# Minibinder design against a Streptosporangium subroseum anti-sigma factor antagonist

The target is an anti-sigma factor antagonist from Streptosporangium subroseum, or possibly one domain of it. Its binding site is mostly helical, combining hydrophobic patches with a cluster of serines and several charged side chains.

Target sequence: MDDSAEPRFPLTAATRAGTLVMHAGGALDFEQAPRFQREIEAALATPRLSTLIIEVSQVSFWDSSGLSGLLVAFQQARTAGIHLILAGVDINLRRRLTITGLVHLFDIRPTLAHALQYPDSSPTA

Starting minibinder, 75 residues: MSKNKKAMAELDKMLEKVLIKLAKNPREAQKQLEELLKIAEEMKKNGKLSEESYKFFKRQAEVLLEVAKEAIEKE

Structure prediction before any mutation:
């Protein structure tokens, strides 16, 4: 139980140039969604970025604001010409995306390792 | 909880009801999103919702409206 003010969205550079990984964790609810969105906007401003992977396996909770934040991230990445990948989506998040009809918008990979190995795979696969 | 956080929590609850309808009834979801934007604007005018939180919510609602409009066009 860490309640520190530390960033919940650390970024790491992948070995492949032009790829960043954002590690999301904790509760992505209405209180944290604005920060999530700001951190994604900052990451997308990285010069020469082609791919942003958002690793979400450590997110403990999603409310509607958190889910909408993923949609905003998708729109922002698409506008910037940056490929957005979601890695580590669990059964609960996949169910929420499926119920809302949004799952097909996202390039979802089973693991971060898969996303790093195959960054150019089709979003609809 | 502050007035702003209380307003955001209220908007989030209403937004969840819209998200559930987005695929199944995009026209109703569109109508409800437009209503939510009016509610959020009134909350801002009345000092219940900060300008920063209003802009954040407005951005989310506008993206969802775009999704709903695309779904309606595919009917």
């Amino acid at each position: 139980m860490d309640d520190s003010a530390e960033p919940r969205f650390p970024l790491t550079a992948a070995t492949r140039a032009g790829t960043l990984v954002m590690h999301a964790g904790g509760a992505l609810d209405f209180e944290q969604a604005p920060r999530f969105q700001r951190e994604i906007e900052a990451a997308l401003a990285t010069p020469r970025l082609s791919t942003l992977i958002i690793e979400v396996s450590q997110v403990s909770f999603w409310d509607s604001s958190g889910l909408s934040g993923l949609l905003v991230a998708f729109q922002q990445a698409r506008t910037a010409g940056i490929h957005l990948i979601l890695a580590g989506v669990d059964i609960n998040l996949r169910r929420r995306l499926t119920i809302t009809g949004l799952v097909h918008l996202f390039d979802i990979r089973p693991t971060l390792a898969h996303a790093l190995q195959y960054p150019d795979s089709s979003p609809t696969a | 909880m502050s007035k702003n956080k209380k307003a955001m929590a209220e908007l989030d609850k209403m937004l969840e009801k819209v998200l559930i309808k987005l695929a199944k009834n995009p026209r109703e979801a569109q109508k409800q999103l437009e209503e939510l934007l009016k509610i959020a604007e009134e909350m801002k005018k009345n000092g219940k919702l900060s300008e920063e939180s209003y802009k954040f919510f407005k951005r989310q609602a506008e993206v969802l409206l775009e999704v709903a409009k695309e779904a309606i066009e595919k009917e």

Binder helix 1 lies against target Phe30, Asp63, Ser64 and Ser65, while helix 3 reaches from target Ala33 and Pro34 to Leu71, Val72 and Gln75. All structures and binding effects here are computed, so read them as predictions rather than measurements. Each trial modifies the baseline, meaning the best design so far.

## Trial 1: Glu16Leu

The interaction made by the Glu16Leu variant is predicted to lose much of its strength against the baseline. Glu16, on binder helix 1, only grazes target Ser64 and Arg96, yet with leucine the binder cannot be placed reliably. A negative charge near Arg96 may matter more than that light contact suggests. Glu16 stays.

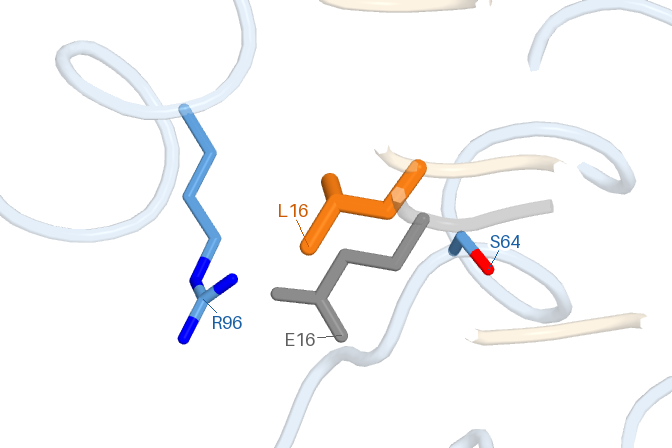
Glu16Leu beside target Ser64 and Arg96, with the old side chain gray, the new one orange and target residues blue. Only one of the repeated predictions is pictured each time, with dashes for its possible hydrogen bonds; the description keeps to bonds found in a majority of the models.

## Trial 2: Lys5Gln and Phe56Asn

In the variant with Lys5Gln and Phe56Asn, predicted recognition of the target is poorer than in the baseline. Lys5 on helix 1 brushes target Phe30 and Glu31, while Phe56 on helix 3 rests against target Ala33, Pro34 and Gln37. The variant's binding position is uncertain. Lost aromatic packing is a plausible cause, but the effects cannot be separated, and neither change is kept.

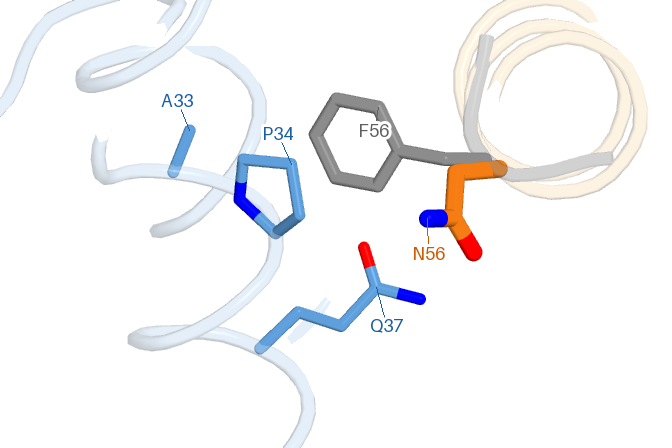
Phe56Asn, overlaid on the baseline's pose, with target Ala33, Pro34 and Gln37.

## Trial 3: Arg59Val

After Arg59Val, the binder is expected to hold the target far more tightly than the baseline does. Arg59 on helix 3 leans on target Val72, whereas valine only skims Val72 and Gln37. Elsewhere, binder Lys5 gains a salt bridge to target Glu31, and binder Asp12 a hydrogen bond to the backbone of target Ser64. Removing a long, charged side chain may let the whole binder seat better. Val59 enters the baseline.

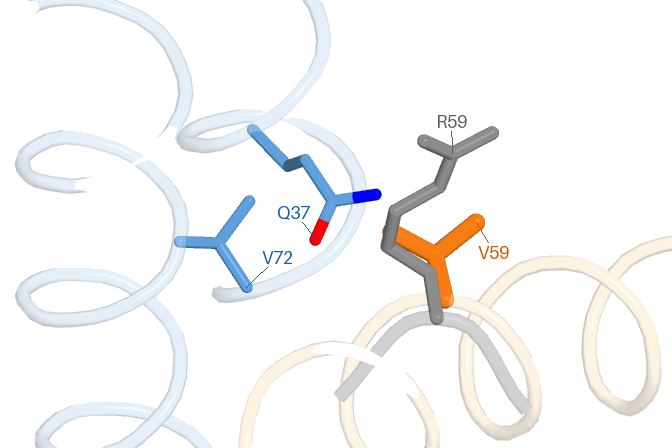
Arg59Val with target Gln37 and Val72.

## Trial 4: Gln60Phe and Val63Ala

With Gln60Phe and Val63Ala, both on helix 3, the modelled interaction loses considerable strength against the baseline. Gln60 hydrogen-bonds to the backbone of target Ser65; phenylalanine spreads over target Ala33, Ser65, Ser68, Gly69 and Val72 but cannot make that bond. Val63 meets target Leu71, Val72 and Gln75, while alanine reaches only Val72. Either loss could outweigh the gains elsewhere, which include a salt bridge from binder Glu16 to target Arg96. Both changes are dropped.

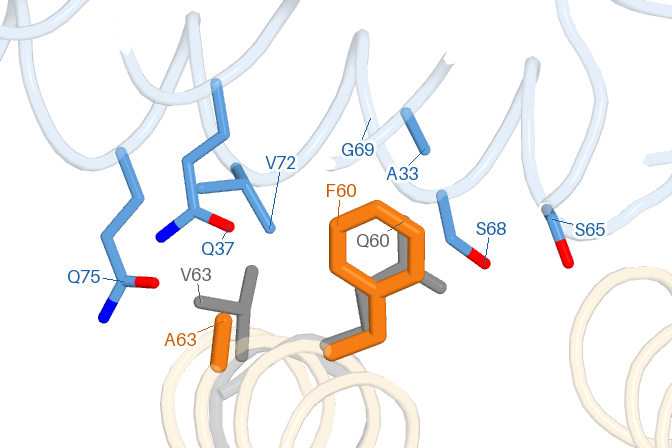
Gln60Phe and Val63Ala among target residues including Ser65, Ser68, Val72 and Gln75.

## Trial 5: Phe56Lys

In the Phe56Lys variant, computed recognition is far poorer than in the baseline. The ring that covers target Ala33, Pro34 and Gln37 gives way to a flexible, charged chain, and no dependable binding arrangement emerges. This largely nonpolar patch probably prefers a broad hydrophobic face. Phe56 stays.

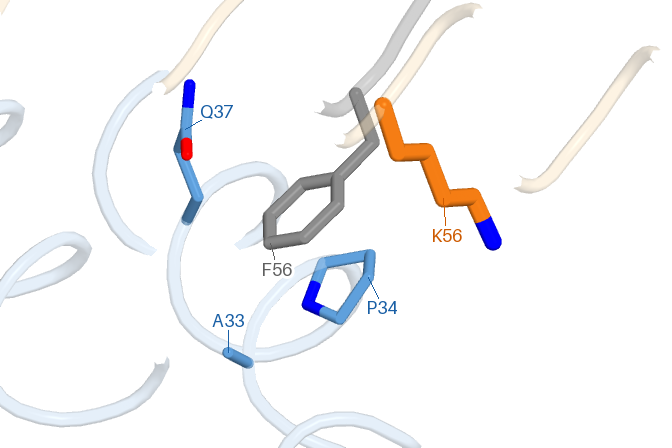
Phe56Lys with target Ala33, Pro34 and Gln37.

## Trial 6: Leu15Tyr

After Leu15Tyr, the binder is predicted to hold on much more loosely than the baseline does. Leu15 on helix 1 sits against target Ser64, and the tyrosine variant has no well-defined placement. The larger ring may crowd the point where this helix approaches the target's serines. The change is discarded.

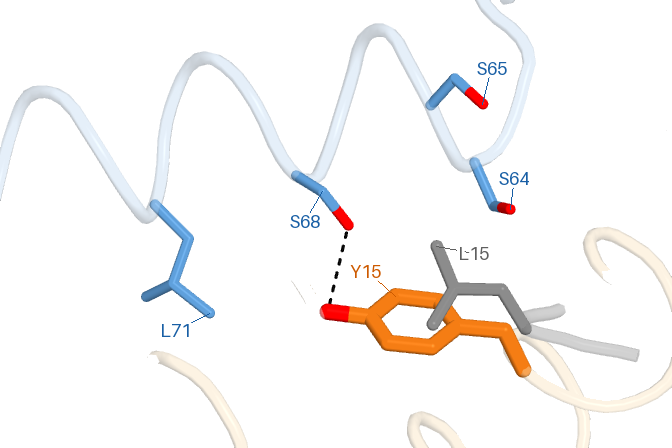
Leu15Tyr with target Ser64, Ser65, Ser68 and Leu71.

## Trial 7: Lys5Arg

The interaction made by the Lys5Arg variant gains predicted strength over the baseline. Arginine preserves lysine's salt bridge to target Glu31, but its packing shifts from Glu31 to Phe30. Its longer reach and flat guanidinium group may suit this acidic and aromatic loop. Binder Leu19 also picks up target Leu67, while binder Val67 loses target Leu71. Arg5 is carried forward.

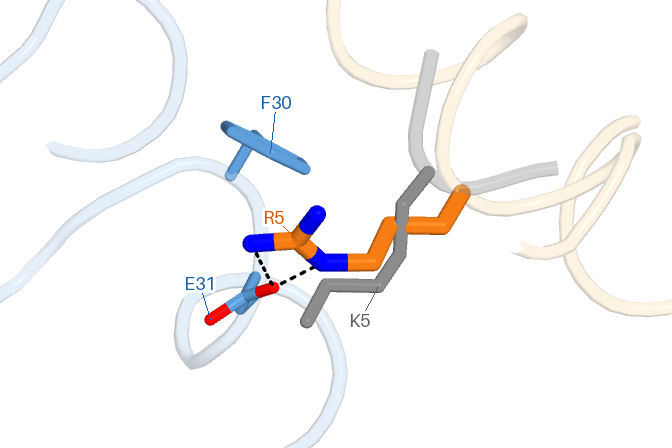
Lys5Arg with target Phe30 and Glu31.

## Trial 8: Asp12Asn and Phe56Asn

With Asp12Asn and Phe56Asn, modelled recognition is much poorer than in the baseline. Asp12 on helix 1 hydrogen-bonds to the side chains and backbones of target Ser64 and Ser65, despite the nearby like charge of target Asp63. Asparagine bonds to Asp63 but gives up the Ser64 backbone. Meanwhile, Asn56 retains only target Pro34 from the phenylalanine's patch. Either change could be responsible, and neither is kept.

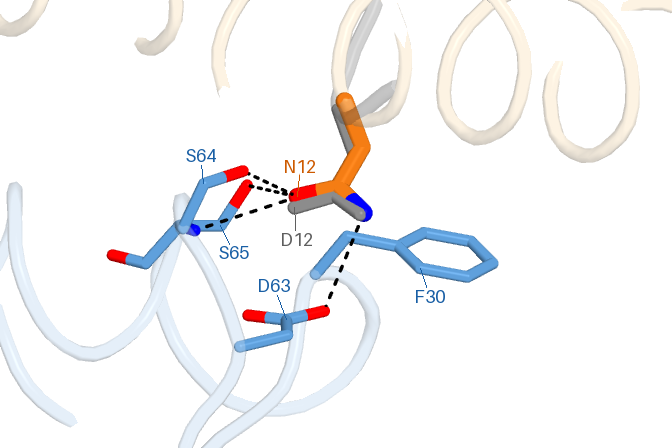
Asp12Asn with target Phe30, Asp63, Ser64 and Ser65.

## Trial 9: Met8Lys

After Met8Lys, the binder's predicted hold is far looser than the baseline's. Met8 on helix 1 lies against target Phe30; lysine does too, adding a hydrogen bond to its backbone. However, binder Leu19 and Gln60 lose touch with target Leu67 and Val72, respectively. The cost of partly burying a charge may exceed the new bond's value. Met8 stays.

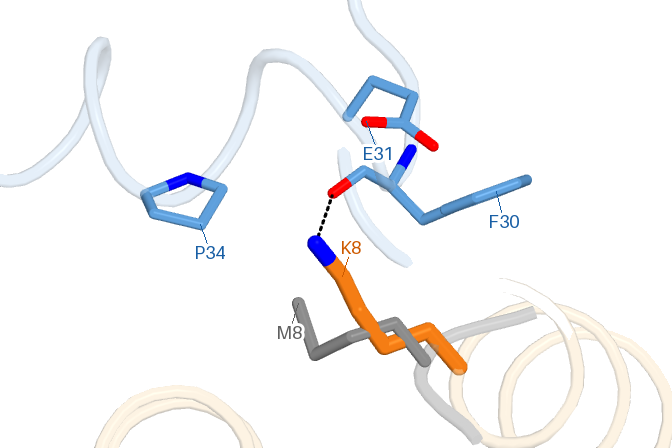
Met8Lys with target Phe30, Glu31 and Pro34.

## Trial 10: Glu16Leu and Leu19Ser

With Glu16Leu and Leu19Ser, the computed interaction loses a great deal of strength against the baseline. There, Glu16 forms a salt bridge with target Arg96, and Leu19, a turn along helix 1, contacts target Ser64 and Leu67. The variant cannot be positioned with confidence. Losing the charge and losing the hydrophobic bulk may both contribute, though Leu19Ser is not isolated. Both changes are dropped.

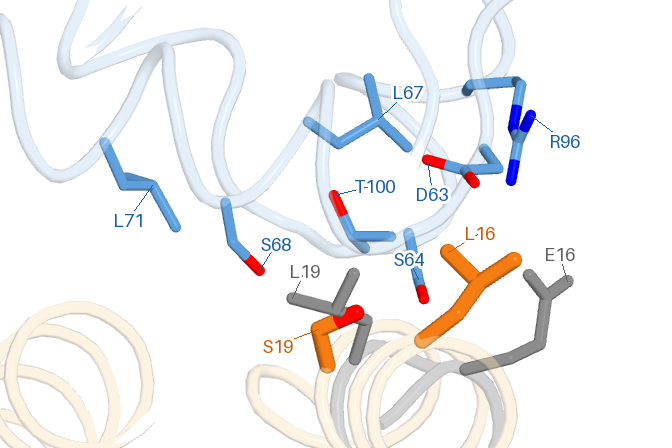
Glu16Leu and Leu19Ser, overlaid on the baseline's pose, with target residues including Ser64, Leu67 and Arg96.

## Trial 11: Asp12Leu

In the Asp12Leu variant, recognition is predicted to be far poorer than in the baseline. Leucine's side chain cannot reproduce aspartate's hydrogen bonds to target Ser64 and Ser65, and the binder finds no convincing position. That polar network appears to anchor helix 1, so Asp12 stays.

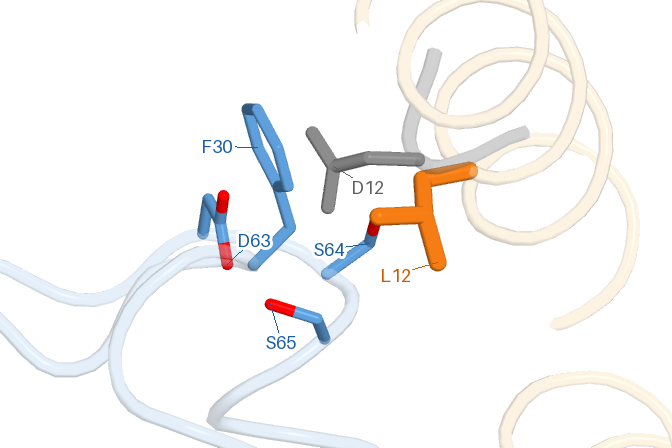
Asp12Leu with target Phe30, Asp63, Ser64 and Ser65.

## Trial 12: Leu15Ala and Glu70Gln

After Leu15Ala and Glu70Gln, the binder is expected to grip more tightly than the baseline does. Alanine retains little of leucine's contact with target Ser64, and on helix 3, Gln70 gives up glutamate's salt bridge to target Arg78 without finding a steady partner. Binder Glu16 now meets target Ser64, binder Gln60 hydrogen-bonds to target Gln37, and binder Val67 regains target Leu71, although binder Gln60 and Leu64 leave target Val72 and Leu71. The binder may be settling into a better fit, but neither change can take sole credit. Both join the baseline.

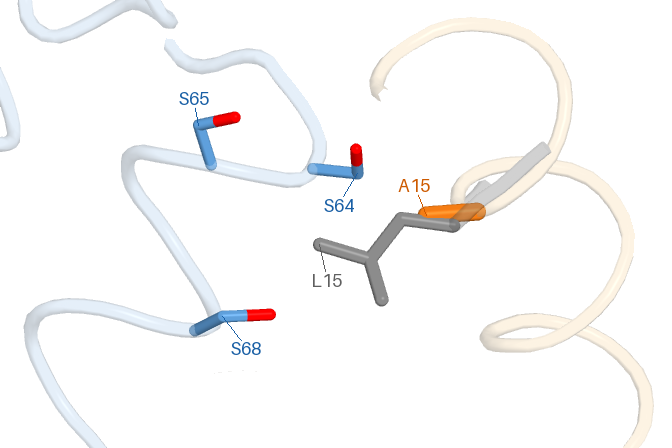
Leu15Ala with target Ser64, Ser65 and Ser68.

## Trial 13: Val63Gly

The Val63Gly variant's modelled interaction is much weaker than the baseline's. Valine nestles against target Leu71 and Val72, whereas glycine scarcely reaches Val72 and Gln75. New contacts appear, including some at target Gly101 and Leu102, but binder Asp12 loses part of its network. Glycine removes hydrophobic bulk and may also destabilize helix 3. Val63 stays.

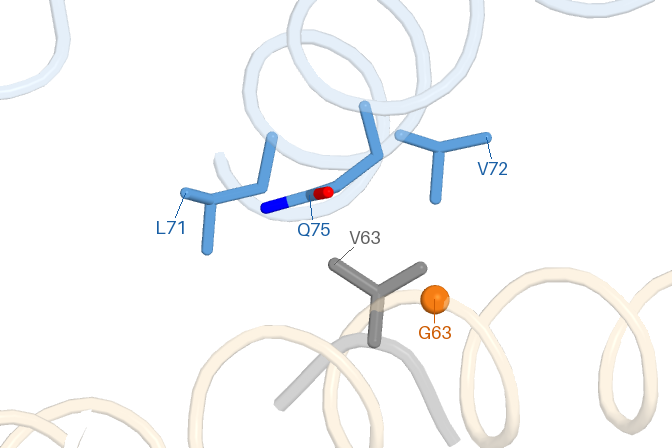
Val63Gly with target Leu71, Val72 and Gln75.

## Trial 14: Gln60Ile

In the Gln60Ile variant, computed recognition falls far below the baseline's. Glutamine fits against target Ser65 and Ser68 while hydrogen-bonding to target Gln37 and the Ser65 backbone. Isoleucine's side chain can make no such bonds, and the binder's placement becomes unclear, suggesting that this spot needs a polar partner. Gln60 stays.

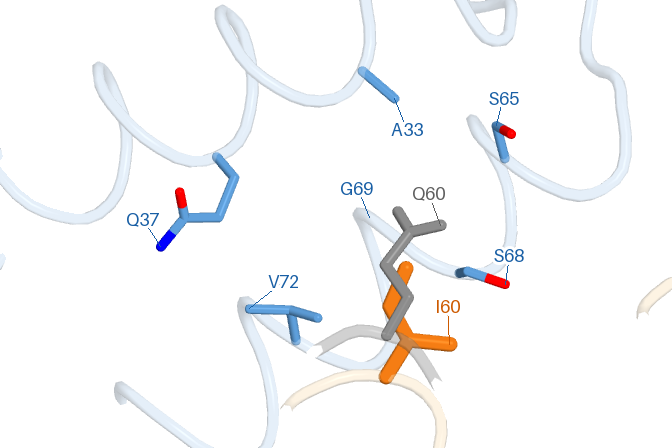
Gln60Ile among target residues including Gln37, Ser65 and Ser68.

## Trial 15: Glu66Lys

After Glu66Lys, the binder is predicted to hold on about as tightly as the baseline does. Either side chain at this helix 3 position makes only glancing contact with target Gln75, which probably explains why reversing the charge matters so little. The baseline keeps Glu66.

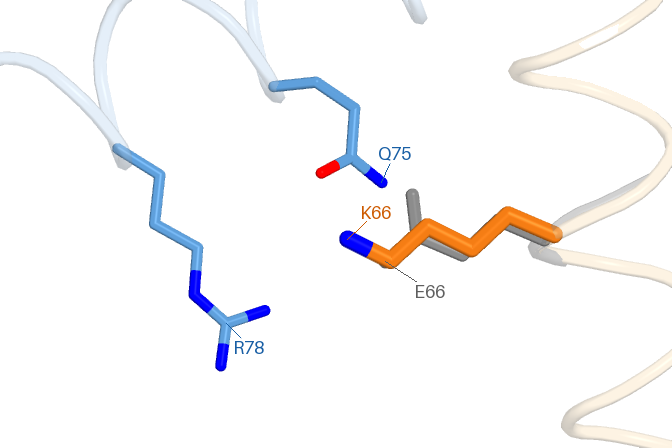
Glu66Lys with target Gln75 and Arg78.

## Trial 16: Phe56Asn

The interaction made by the Phe56Asn variant loses much of the baseline's predicted strength. Where phenylalanine covers target Ala33, Pro34 and Gln37, asparagine merely brushes Pro34. Other losses include the salt bridge from binder Glu52 to target Arg38 and the bond from binder Gln60 to target Gln37. Made alone, this change suggests that the ring also supports neighboring contacts. Phe56 stays.

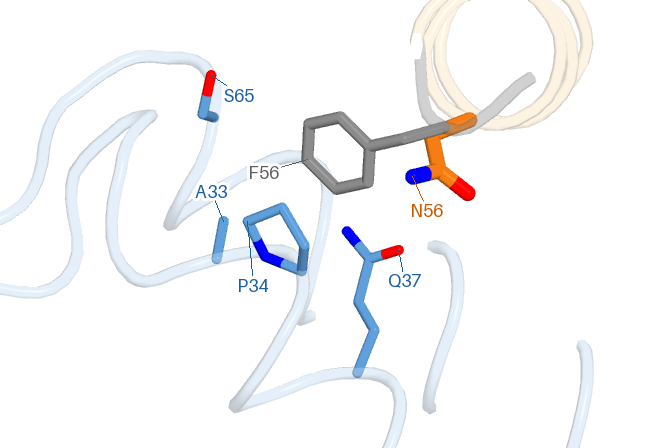
Phe56Asn with target Ala33, Pro34, Gln37 and Ser65.

## Lys5Arg, Leu15Ala, Arg59Val and Glu70Gln together

The best design carries these four changes. It is predicted to bind far better than the start, with a confidently modelled interface.

Final sequence: MSKNRKAMAELDKMAEKVLIKLAKNPREAQKQLEELLKIAEEMKKNGKLSEESYKFFKVQAEVLLEVAKQAIEKE

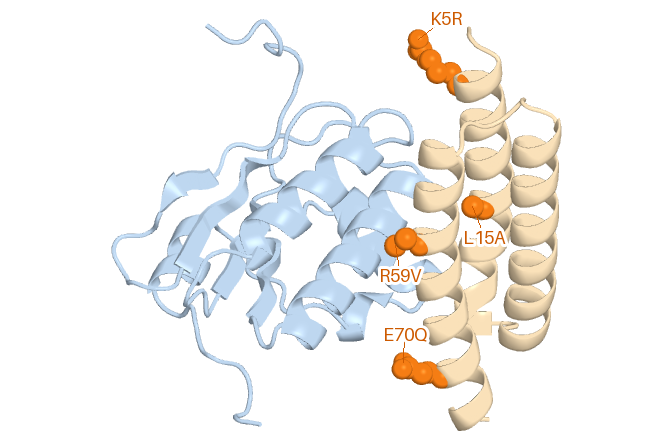
The whole final complex, with the target pale blue, the binder pale orange and side chains that differ from the start as orange spheres.

On binder helix 1, the predictions favor Asp12 hydrogen-bonding to target Ser64 and Ser65, nonpolar Met8 against target Phe30, and complementary charges: Arg5 for target Glu31 and Glu16 for target Arg96. On helix 3, they favor aromatic Phe56 over target Ala33, Pro34 and Gln37, polar Gln60 reaching target Gln37 and Ser65, and hydrophobic Val63 against target Leu71 and Val72. Binder Leu19 and Val67 add nonpolar contacts, though neither is tested alone.

Compact valine is preferred to arginine at binder position 59, and alanine suits position 15, at least alongside Gln70. The predictions argue against tyrosine at 15, lysine at 8, polar or charged replacements at 56, glycine at 63, and hydrophobic replacements at 12, 16 or 60.